The target is a TlpA family protein disulfide reductase from Myxococcota: MLASKYGWVARCAVGLALTICSCAGKAPAASYPSALLSKPVPAFKRPTLDGSTFDTGSARGKVMVVKFFAKYCEPCKKTLPKAEALHKDRSDIVFVGISEDESEVDAREVKDSYGLTFPIVHDRGNVLSGRFRVSDLPITFVVSADGNIKWVGGPDQSEDDLARAVQ

The starting design is a 74-residue minibinder: GPKLEMAMDKLAELMAAKKKGNEEGVKIILEDVEDLAKKMSEEEKKQGRELAFKVLAQNPQYEKEIYDFMMILA

Predicted starting complex, target first:
Amino acid sequence: MLASKYGWVARCAVGLALTICSCAGKAPAASYPSALLSKPVPAFKRPTLDGSTFDTGSARGKVMVVKFFAKYCEPCKKTLPKAEALHKDRSDIVFVGISEDESEVDAREVKDSYGLTFPIVHDRGNVLSGRFRVSDLPITFVVSADGNIKWVGGPDQSEDDLARAVQ
Amino acid sequence: GPKLEMAMDKLAELMAAKKKGNEEGVKIILEDVEDLAKKMSEEEKKQGRELAFKVLAQNPQYEKEIYDFMMILA
Repeated sequence: MLASKYGWVARCAVGLALTICSCAGKAPAASYPSALLSKPVPAFKRPTLDGSTFDTGSARGKVMVVKFFAKYCEPCKKTLPKAEALHKDRSDIVFVGISEDESEVDAREVKDSYGLTFPIVHDRGNVLSGRFRVSDLPITFVVSADGNIKWVGGPDQSEDDLARAVQ
Repeated sequence: GPKLEMAMDKLAELMAAKKKGNEEGVKIILEDVEDLAKKMSEEEKKQGRELAFKVLAQNPQYEKEIYDFMMILA
């Protein structure tokens, strides 16, 4: 069902939604403040917890979600399950999780306890959080297919904001 | 060009990590510089060393880290 079922397009009663900017659904909430908004995603290549390598260049031509988290991040309890659900629903989107935990053991515990199936990088030395200018957790960057950060989700973003931002 | 700019961004990252006492971050950033250097031309590496030497004049407190950067571009 086309998401636009309401008022402005239903006036003519022909059942065809004349779809404009909003035909895929509601616009996402305003972005969480970041100096990186509208800029190229910082490049990185890192080993993942499962022994593979994640490279931001491999996401070229696709929307990419870069999600920062940690074991003791209380709001991450809400955002991690939603990220995993979206990852399973949208195979066309590249996901990578970035753990800011001090130890790899803690990063693995989060992966296991939430059943996360997307690649996870343990951010040794917190280099990536510095590069992405991360000051709070959770924080999520949505990167457009052209490689620019188009949306940033912070601690207060609603559960639906990410799903809308990737459209 | 763009690889030279990326290298100079990593030099800034390196100094910032050292300023915070983040020794593991310094190590990881130097590894990133090594990987980038494999993709840089000899002219880009030379320019990077020249620029890094100017950065050293302005930031003598980071002499070790800046020289490590320059050695990778050697």

The site on the target comprises Val127 and Arg131 in a helix, Lys45 and Arg46 in a strand, and Ala43, Arg124 and Gly125 in loops. The binder faces it with its first two helices and the loop between them. All structures and binding outcomes here come from computation, and none has been measured. Each variant changes the binder and is compared with the template, the best design up to that point.

The first variant has glutamine in place of Ile28 and tryptophan in place of Asp32, both in helix 2. Ile28 rests against the target's Arg124 and Val127, while Asp32 forms salt bridges with its Arg46 and Arg131. Computed binding goes down sharply. No reliable bound arrangement emerges, and lost packing, lost charge pairing or both could be responsible.

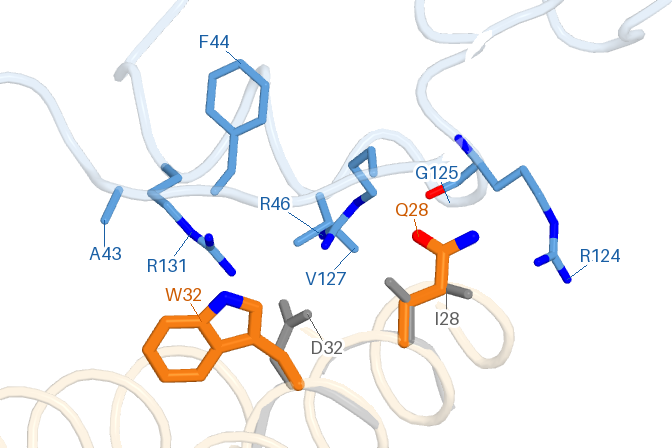
Gln28 and Trp32 (orange) and the old side chains (gray) are overlaid in the template's pose, with target residues including Arg46, Arg124, Val127 and Arg131 in blue. In every panel, a dashed line is a polar contact in that particular model; some don't hold up in repeat predictions, and the text doesn't count them.

Aspartate in place of Glu13 shortens a helix 1 residue that forms a salt bridge with the target's Arg131. This variant is predicted to bind far worse, and its position on the target becomes uncertain. Since the charge is preserved, the bridge probably depends on glutamate's extra reach.

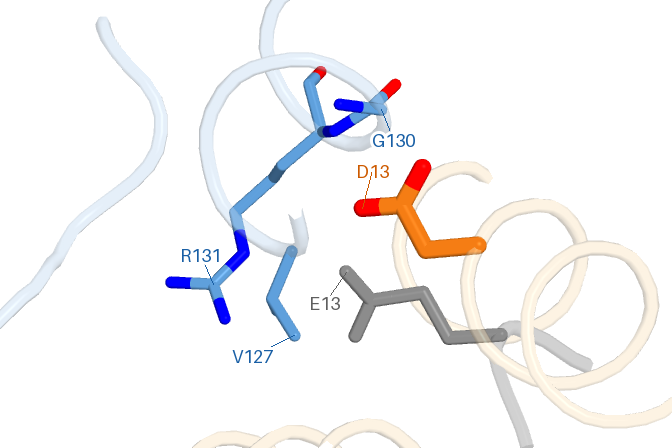
Aspartate in place of Glu13 is shown with the target's Val127, Gly130 and Arg131.

Serine in place of Glu13 exchanges the same partner of the target's Arg131 for a small, neutral residue. The calculation strongly disfavors it and settles on no clear complex. Serine has neither the length nor the charge that this position appears to need.

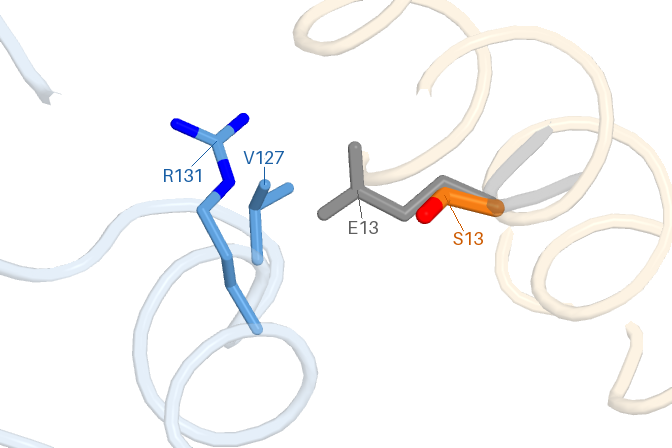
Serine in place of Glu13 is laid onto the template's pose near the target's Val127 and Arg131.

Threonine in place of Ile28 alters the side chain lying against the target's Arg124 and Val127. The change is predicted to be very harmful, leaving no dependable pose. Threonine keeps isoleucine's branching but is smaller and carries a hydroxyl, so it likely covers this patch poorly.

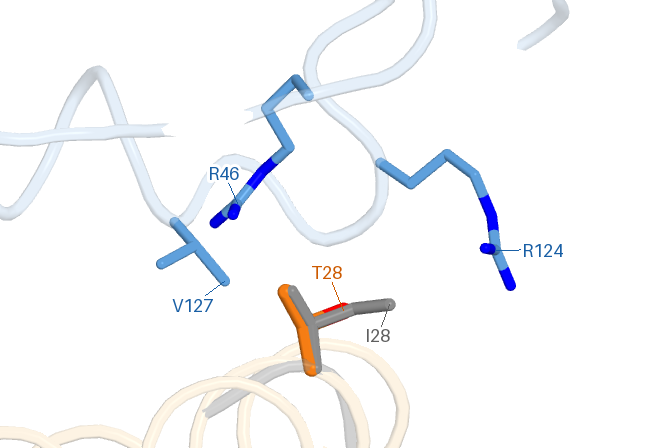
Threonine in place of Ile28 is overlaid on the template beside the target's Arg46, Arg124 and Val127.

With aspartate in place of Ile28, an acid takes over the position that touches the target's Arg124 and Val127. Computed binding falls steeply, and the binder cannot be placed with confidence. The nearby arginines apparently do not compensate for putting a charge against a nonpolar valine.

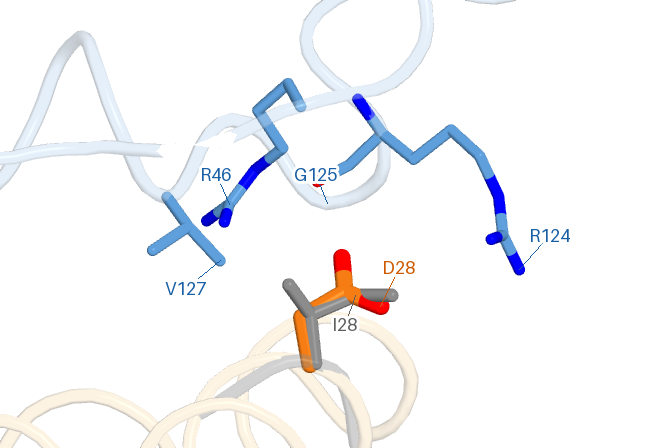
Aspartate in place of Ile28 appears in the template's pose with the target's Arg46, Arg124, Gly125 and Val127.

Glutamine in place of Glu24 modifies a helix 2 residue that pairs with the target's Arg124 and lies against its Gly125. The variant is strongly disfavored by the calculation and has no well-defined interface. Glutamine is nearly the same size as glutamate, which points to the negative charge as the important feature.

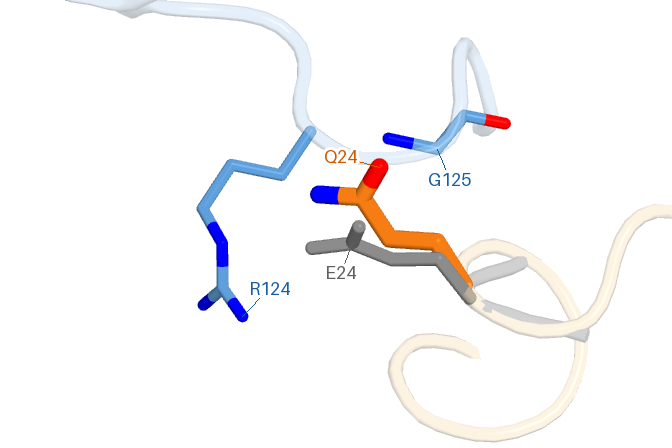
Glutamine in place of Glu24 is superimposed on the template next to the target's Arg124 and Gly125.

Glutamate in place of Ile28 brings a longer acid to the contact with the target's Arg124 and Val127. It is predicted to bind much worse, with no trustworthy pose. As with threonine and aspartate, the loss of hydrophobic packing is the likely cause.

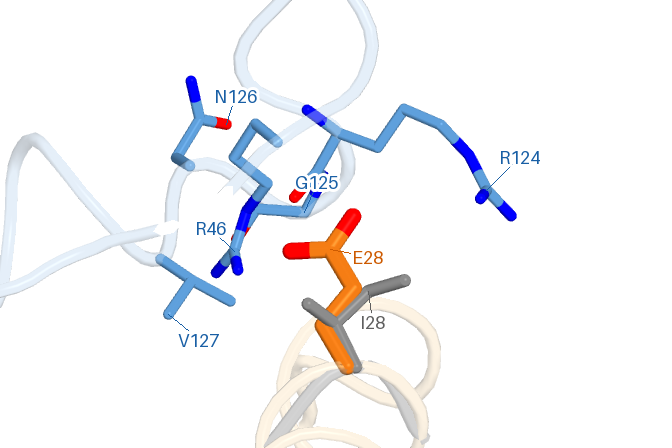
Glutamate in place of Ile28 is set in the template's pose among the target's Arg46, Arg124, Asn126 and Val127.

The next variant combines threonine in place of Ile28 with arginine in place of Phe53. Ile28 meets the target's Arg124 and Val127, whereas Phe53, in helix 3, has no consistent contact with the target. Computed binding drops a long way, and the complex is poorly defined. The threonine has this effect by itself, so the arginine cannot be judged.

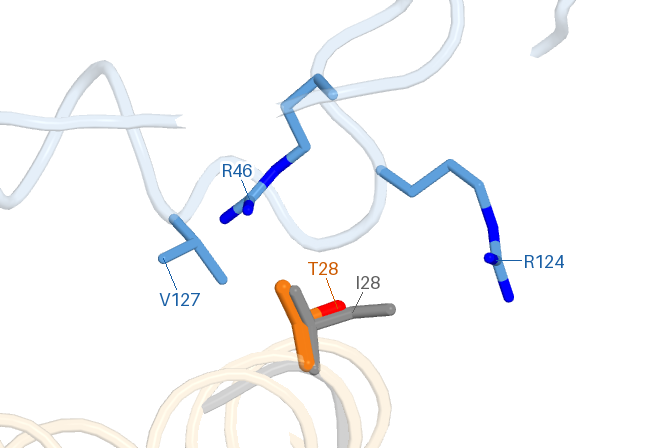
Threonine in place of Ile28 is drawn on the template's pose with the target's Arg46, Arg124 and Val127.

Leucine in place of Glu13 comes together with arginine in place of Asn22. Glu13 pairs with the target's Arg131, and Asn22, in the binder's loop, hydrogen-bonds to the backbone of the target's Gly125. The pair is predicted to be very harmful. No convincing pose remains, plausibly because leucine cannot form the salt bridge, though a disturbed loop contact may also contribute.

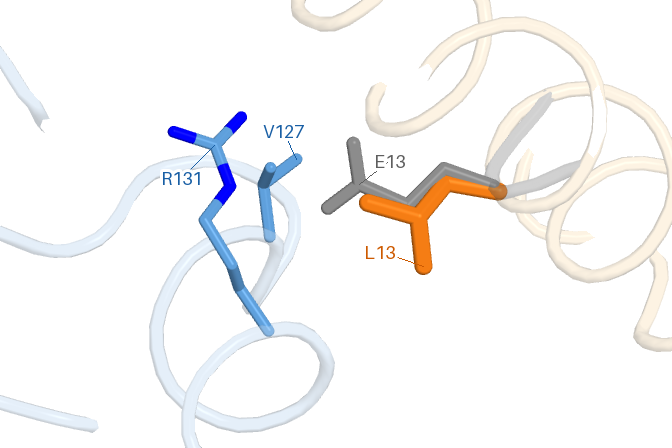
Leucine in place of Glu13 is overlaid on the template near the target's Val127 and Arg131.

Tryptophan in place of Asp32, now on its own, replaces the acid that bridges the target's Arg46 and Arg131. The calculation disfavors it heavily and cannot dock it reliably. A bulky, neutral ring presumably forfeits both salt bridges and may crowd the arginines as well.

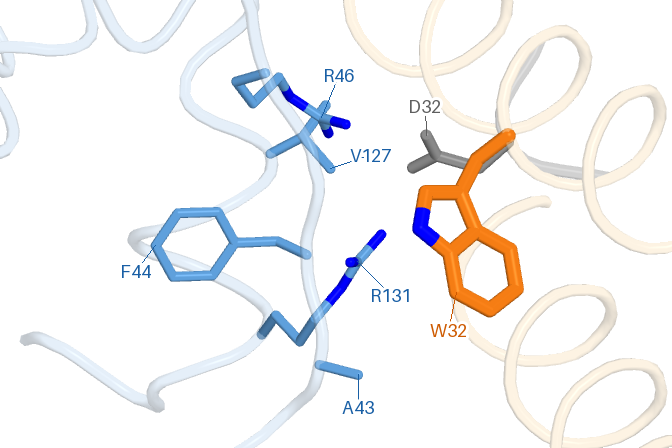
Tryptophan in place of Asp32 is laid onto the template's pose with the target's Ala43, Phe44, Arg46, Val127 and Arg131.

Another variant carries glutamine in place of Glu13 and alanine in place of Asp32. Both original acids pair with the target's Arg131, and Asp32 also reaches its Arg46. Predicted binding is far worse, with no clear placement. Leaving that Arg131 without either partner is a likely reason, although the two changes cannot be separated.

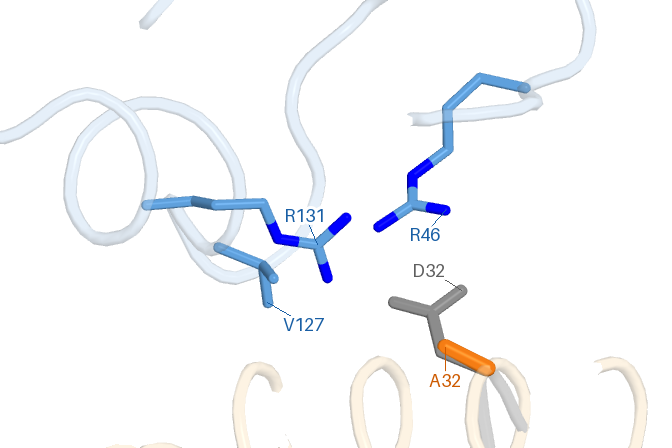
Alanine in place of Asp32 appears in the template's pose beside the target's Arg46, Val127 and Arg131.

Glutamine in place of Glu13 is next paired with asparagine in place of Ile28, affecting the bridge to the target's Arg131 and the packing against its Arg124 and Val127. Computed binding goes down greatly, and the interface is unresolved. Either amide could be responsible, since one removes a charge and the other removes nonpolar surface.

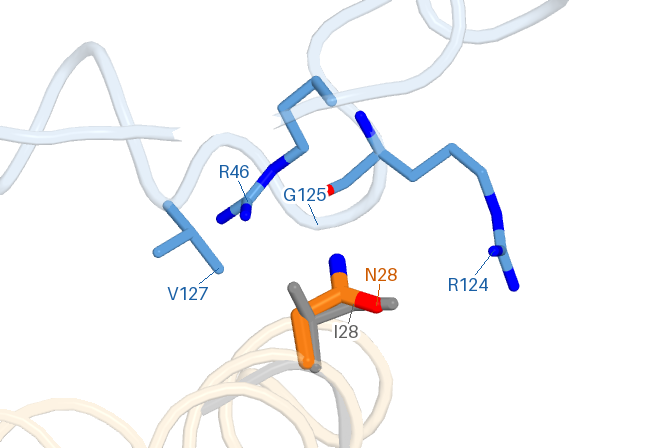
Asparagine in place of Ile28 is superimposed on the template with the target's Arg46, Arg124, Gly125 and Val127.

Glutamate in place of Lys38 reverses a charge in helix 2, at a position with no lasting target contact. This variant is predicted to bind better and replaces the starting design as the template. Glu38 also stays clear of the target, but the binder's Glu24 now lies against the target's Arg124 in addition to pairing with it. A more negative binder may suit this basic site, though no direct contact of Glu38 explains the gain.

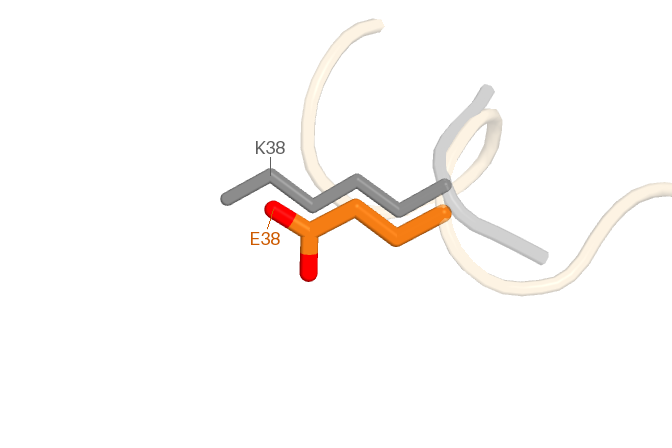
Glutamate in place of Lys38 is shown, with no target residue near enough to draw.

Leucine in place of Ile28 is tried with methionine in place of Ala57. The isoleucine sits against the target's Arg124 and Val127, and the alanine, in helix 3, makes no regular contact. The combination is strongly disfavored by the calculation, which finds no dependable pose. Leucine is also hydrophobic, so isoleucine's exact shape may matter, but the methionine could instead be disturbing the binder's fold.

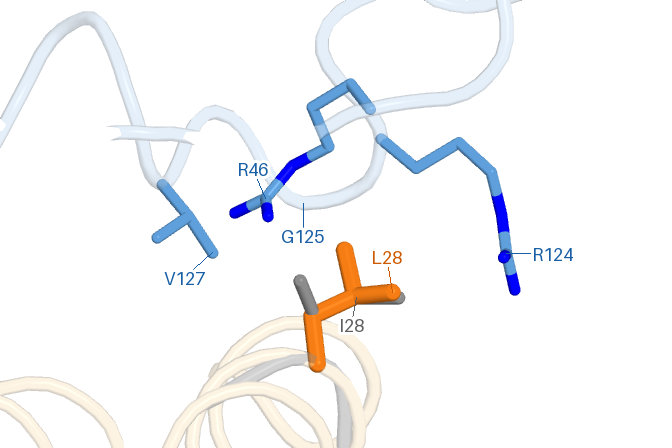
Leucine in place of Ile28 is set in the template's pose near the target's Arg46, Arg124, Gly125 and Val127.

In helix 1, glutamate in place of Met6 accompanies glutamate in place of Ala12. Met6 only grazes the target's Ala43, and Ala12 has no persistent partner on the target. Computed binding goes up, and both changes join Glu38 in the template. The new residues make no more contact than the old ones, but the binder's Glu13 adds packing against the target's Arg131. Extra negative charge may again be helping, although neither change can be credited alone.

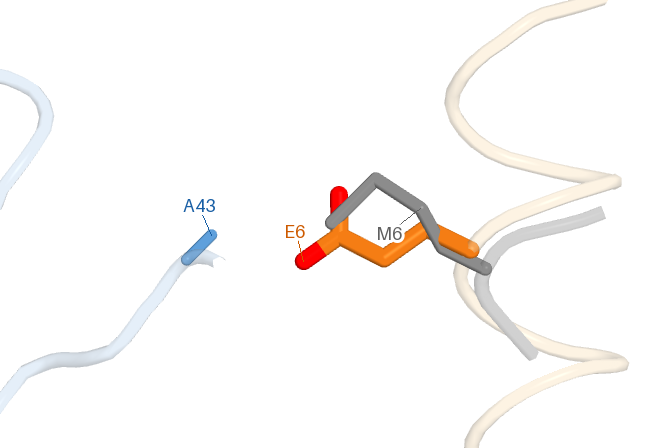
Glutamate in place of Met6 is shown beside the target's Ala43.

Glutamine in place of Glu6 is then combined with threonine in place of Ile28. Glu6 brushes the target's Ala43, while Ile28 covers its Arg124 and Val127. The variant is predicted to bind far worse and lacks a settled pose. The threonine is probably enough to explain this, given its effect on the starting design.

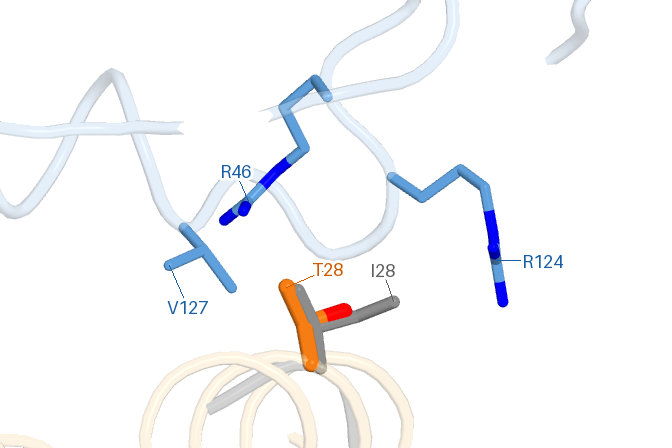
Threonine in place of Ile28 is laid onto the template's pose alongside the target's Arg46, Arg124 and Val127.

Leucine in place of Lys10 changes a helix 1 residue whose positive charge lies close to the target's Arg131. The change is predicted to be very helpful and is kept. Leu10 makes only light contact with that arginine, so the gain more likely comes from relieving repulsion than from new packing.

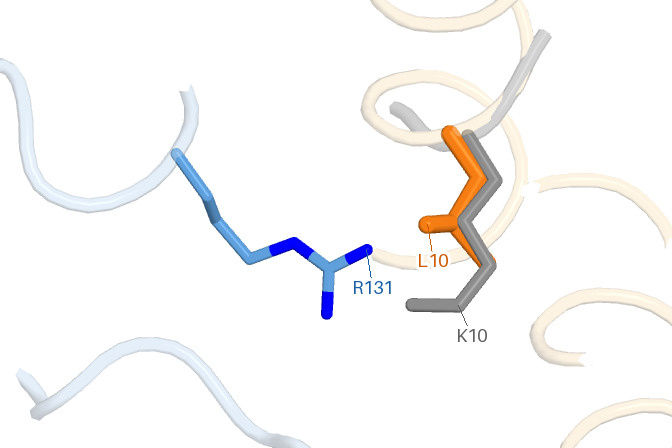
Leucine in place of Lys10 is shown next to the target's Arg131.

The best design overall carries Glu6, Leu10, Glu12 and Glu38. It has a confidently modelled interface and is predicted to bind far better than the starting design: GPKLEEAMDLLEELMAAKKKGNEEGVKIILEDVEDLAEKMSEEEKKQGRELAFKVLAQNPQYEKEIYDFMMILA

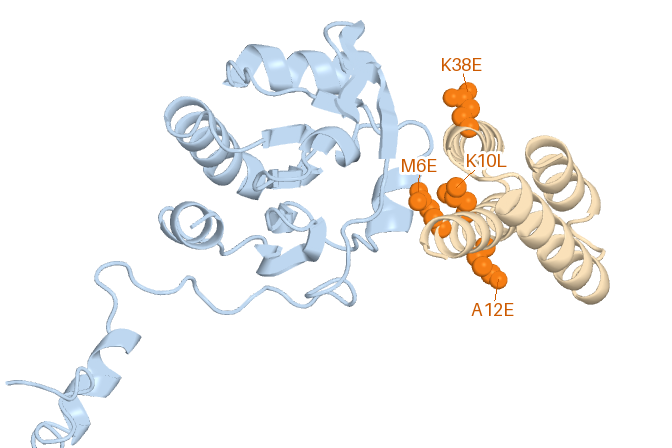
The whole complex is shown with the target in pale blue, the binder in pale orange and the side chains that differ from the start as orange spheres.

The predictions favor a binder that meets this target's arginines with acids arranged around a small hydrophobic contact. On the binder, that means glutamate at position 13 for the target's Arg131, glutamate at 24 for its Arg124, and aspartate at 32 between its Arg46 and Arg131. Isoleucine is favored at position 28, against the target's Arg124 and Val127. The binder's Ile29 also touches that valine, and its Asn22 bonds to the backbone of the target's Gly125, but neither is tested in isolation.

Around this core, the calculation favors leucine over lysine at position 10 and a more acidic periphery. It argues against shortening Glu13, neutralizing the interface acids, putting a bulky ring at 32, making position 28 polar or charged, and leaving a positive charge beside the target's Arg131.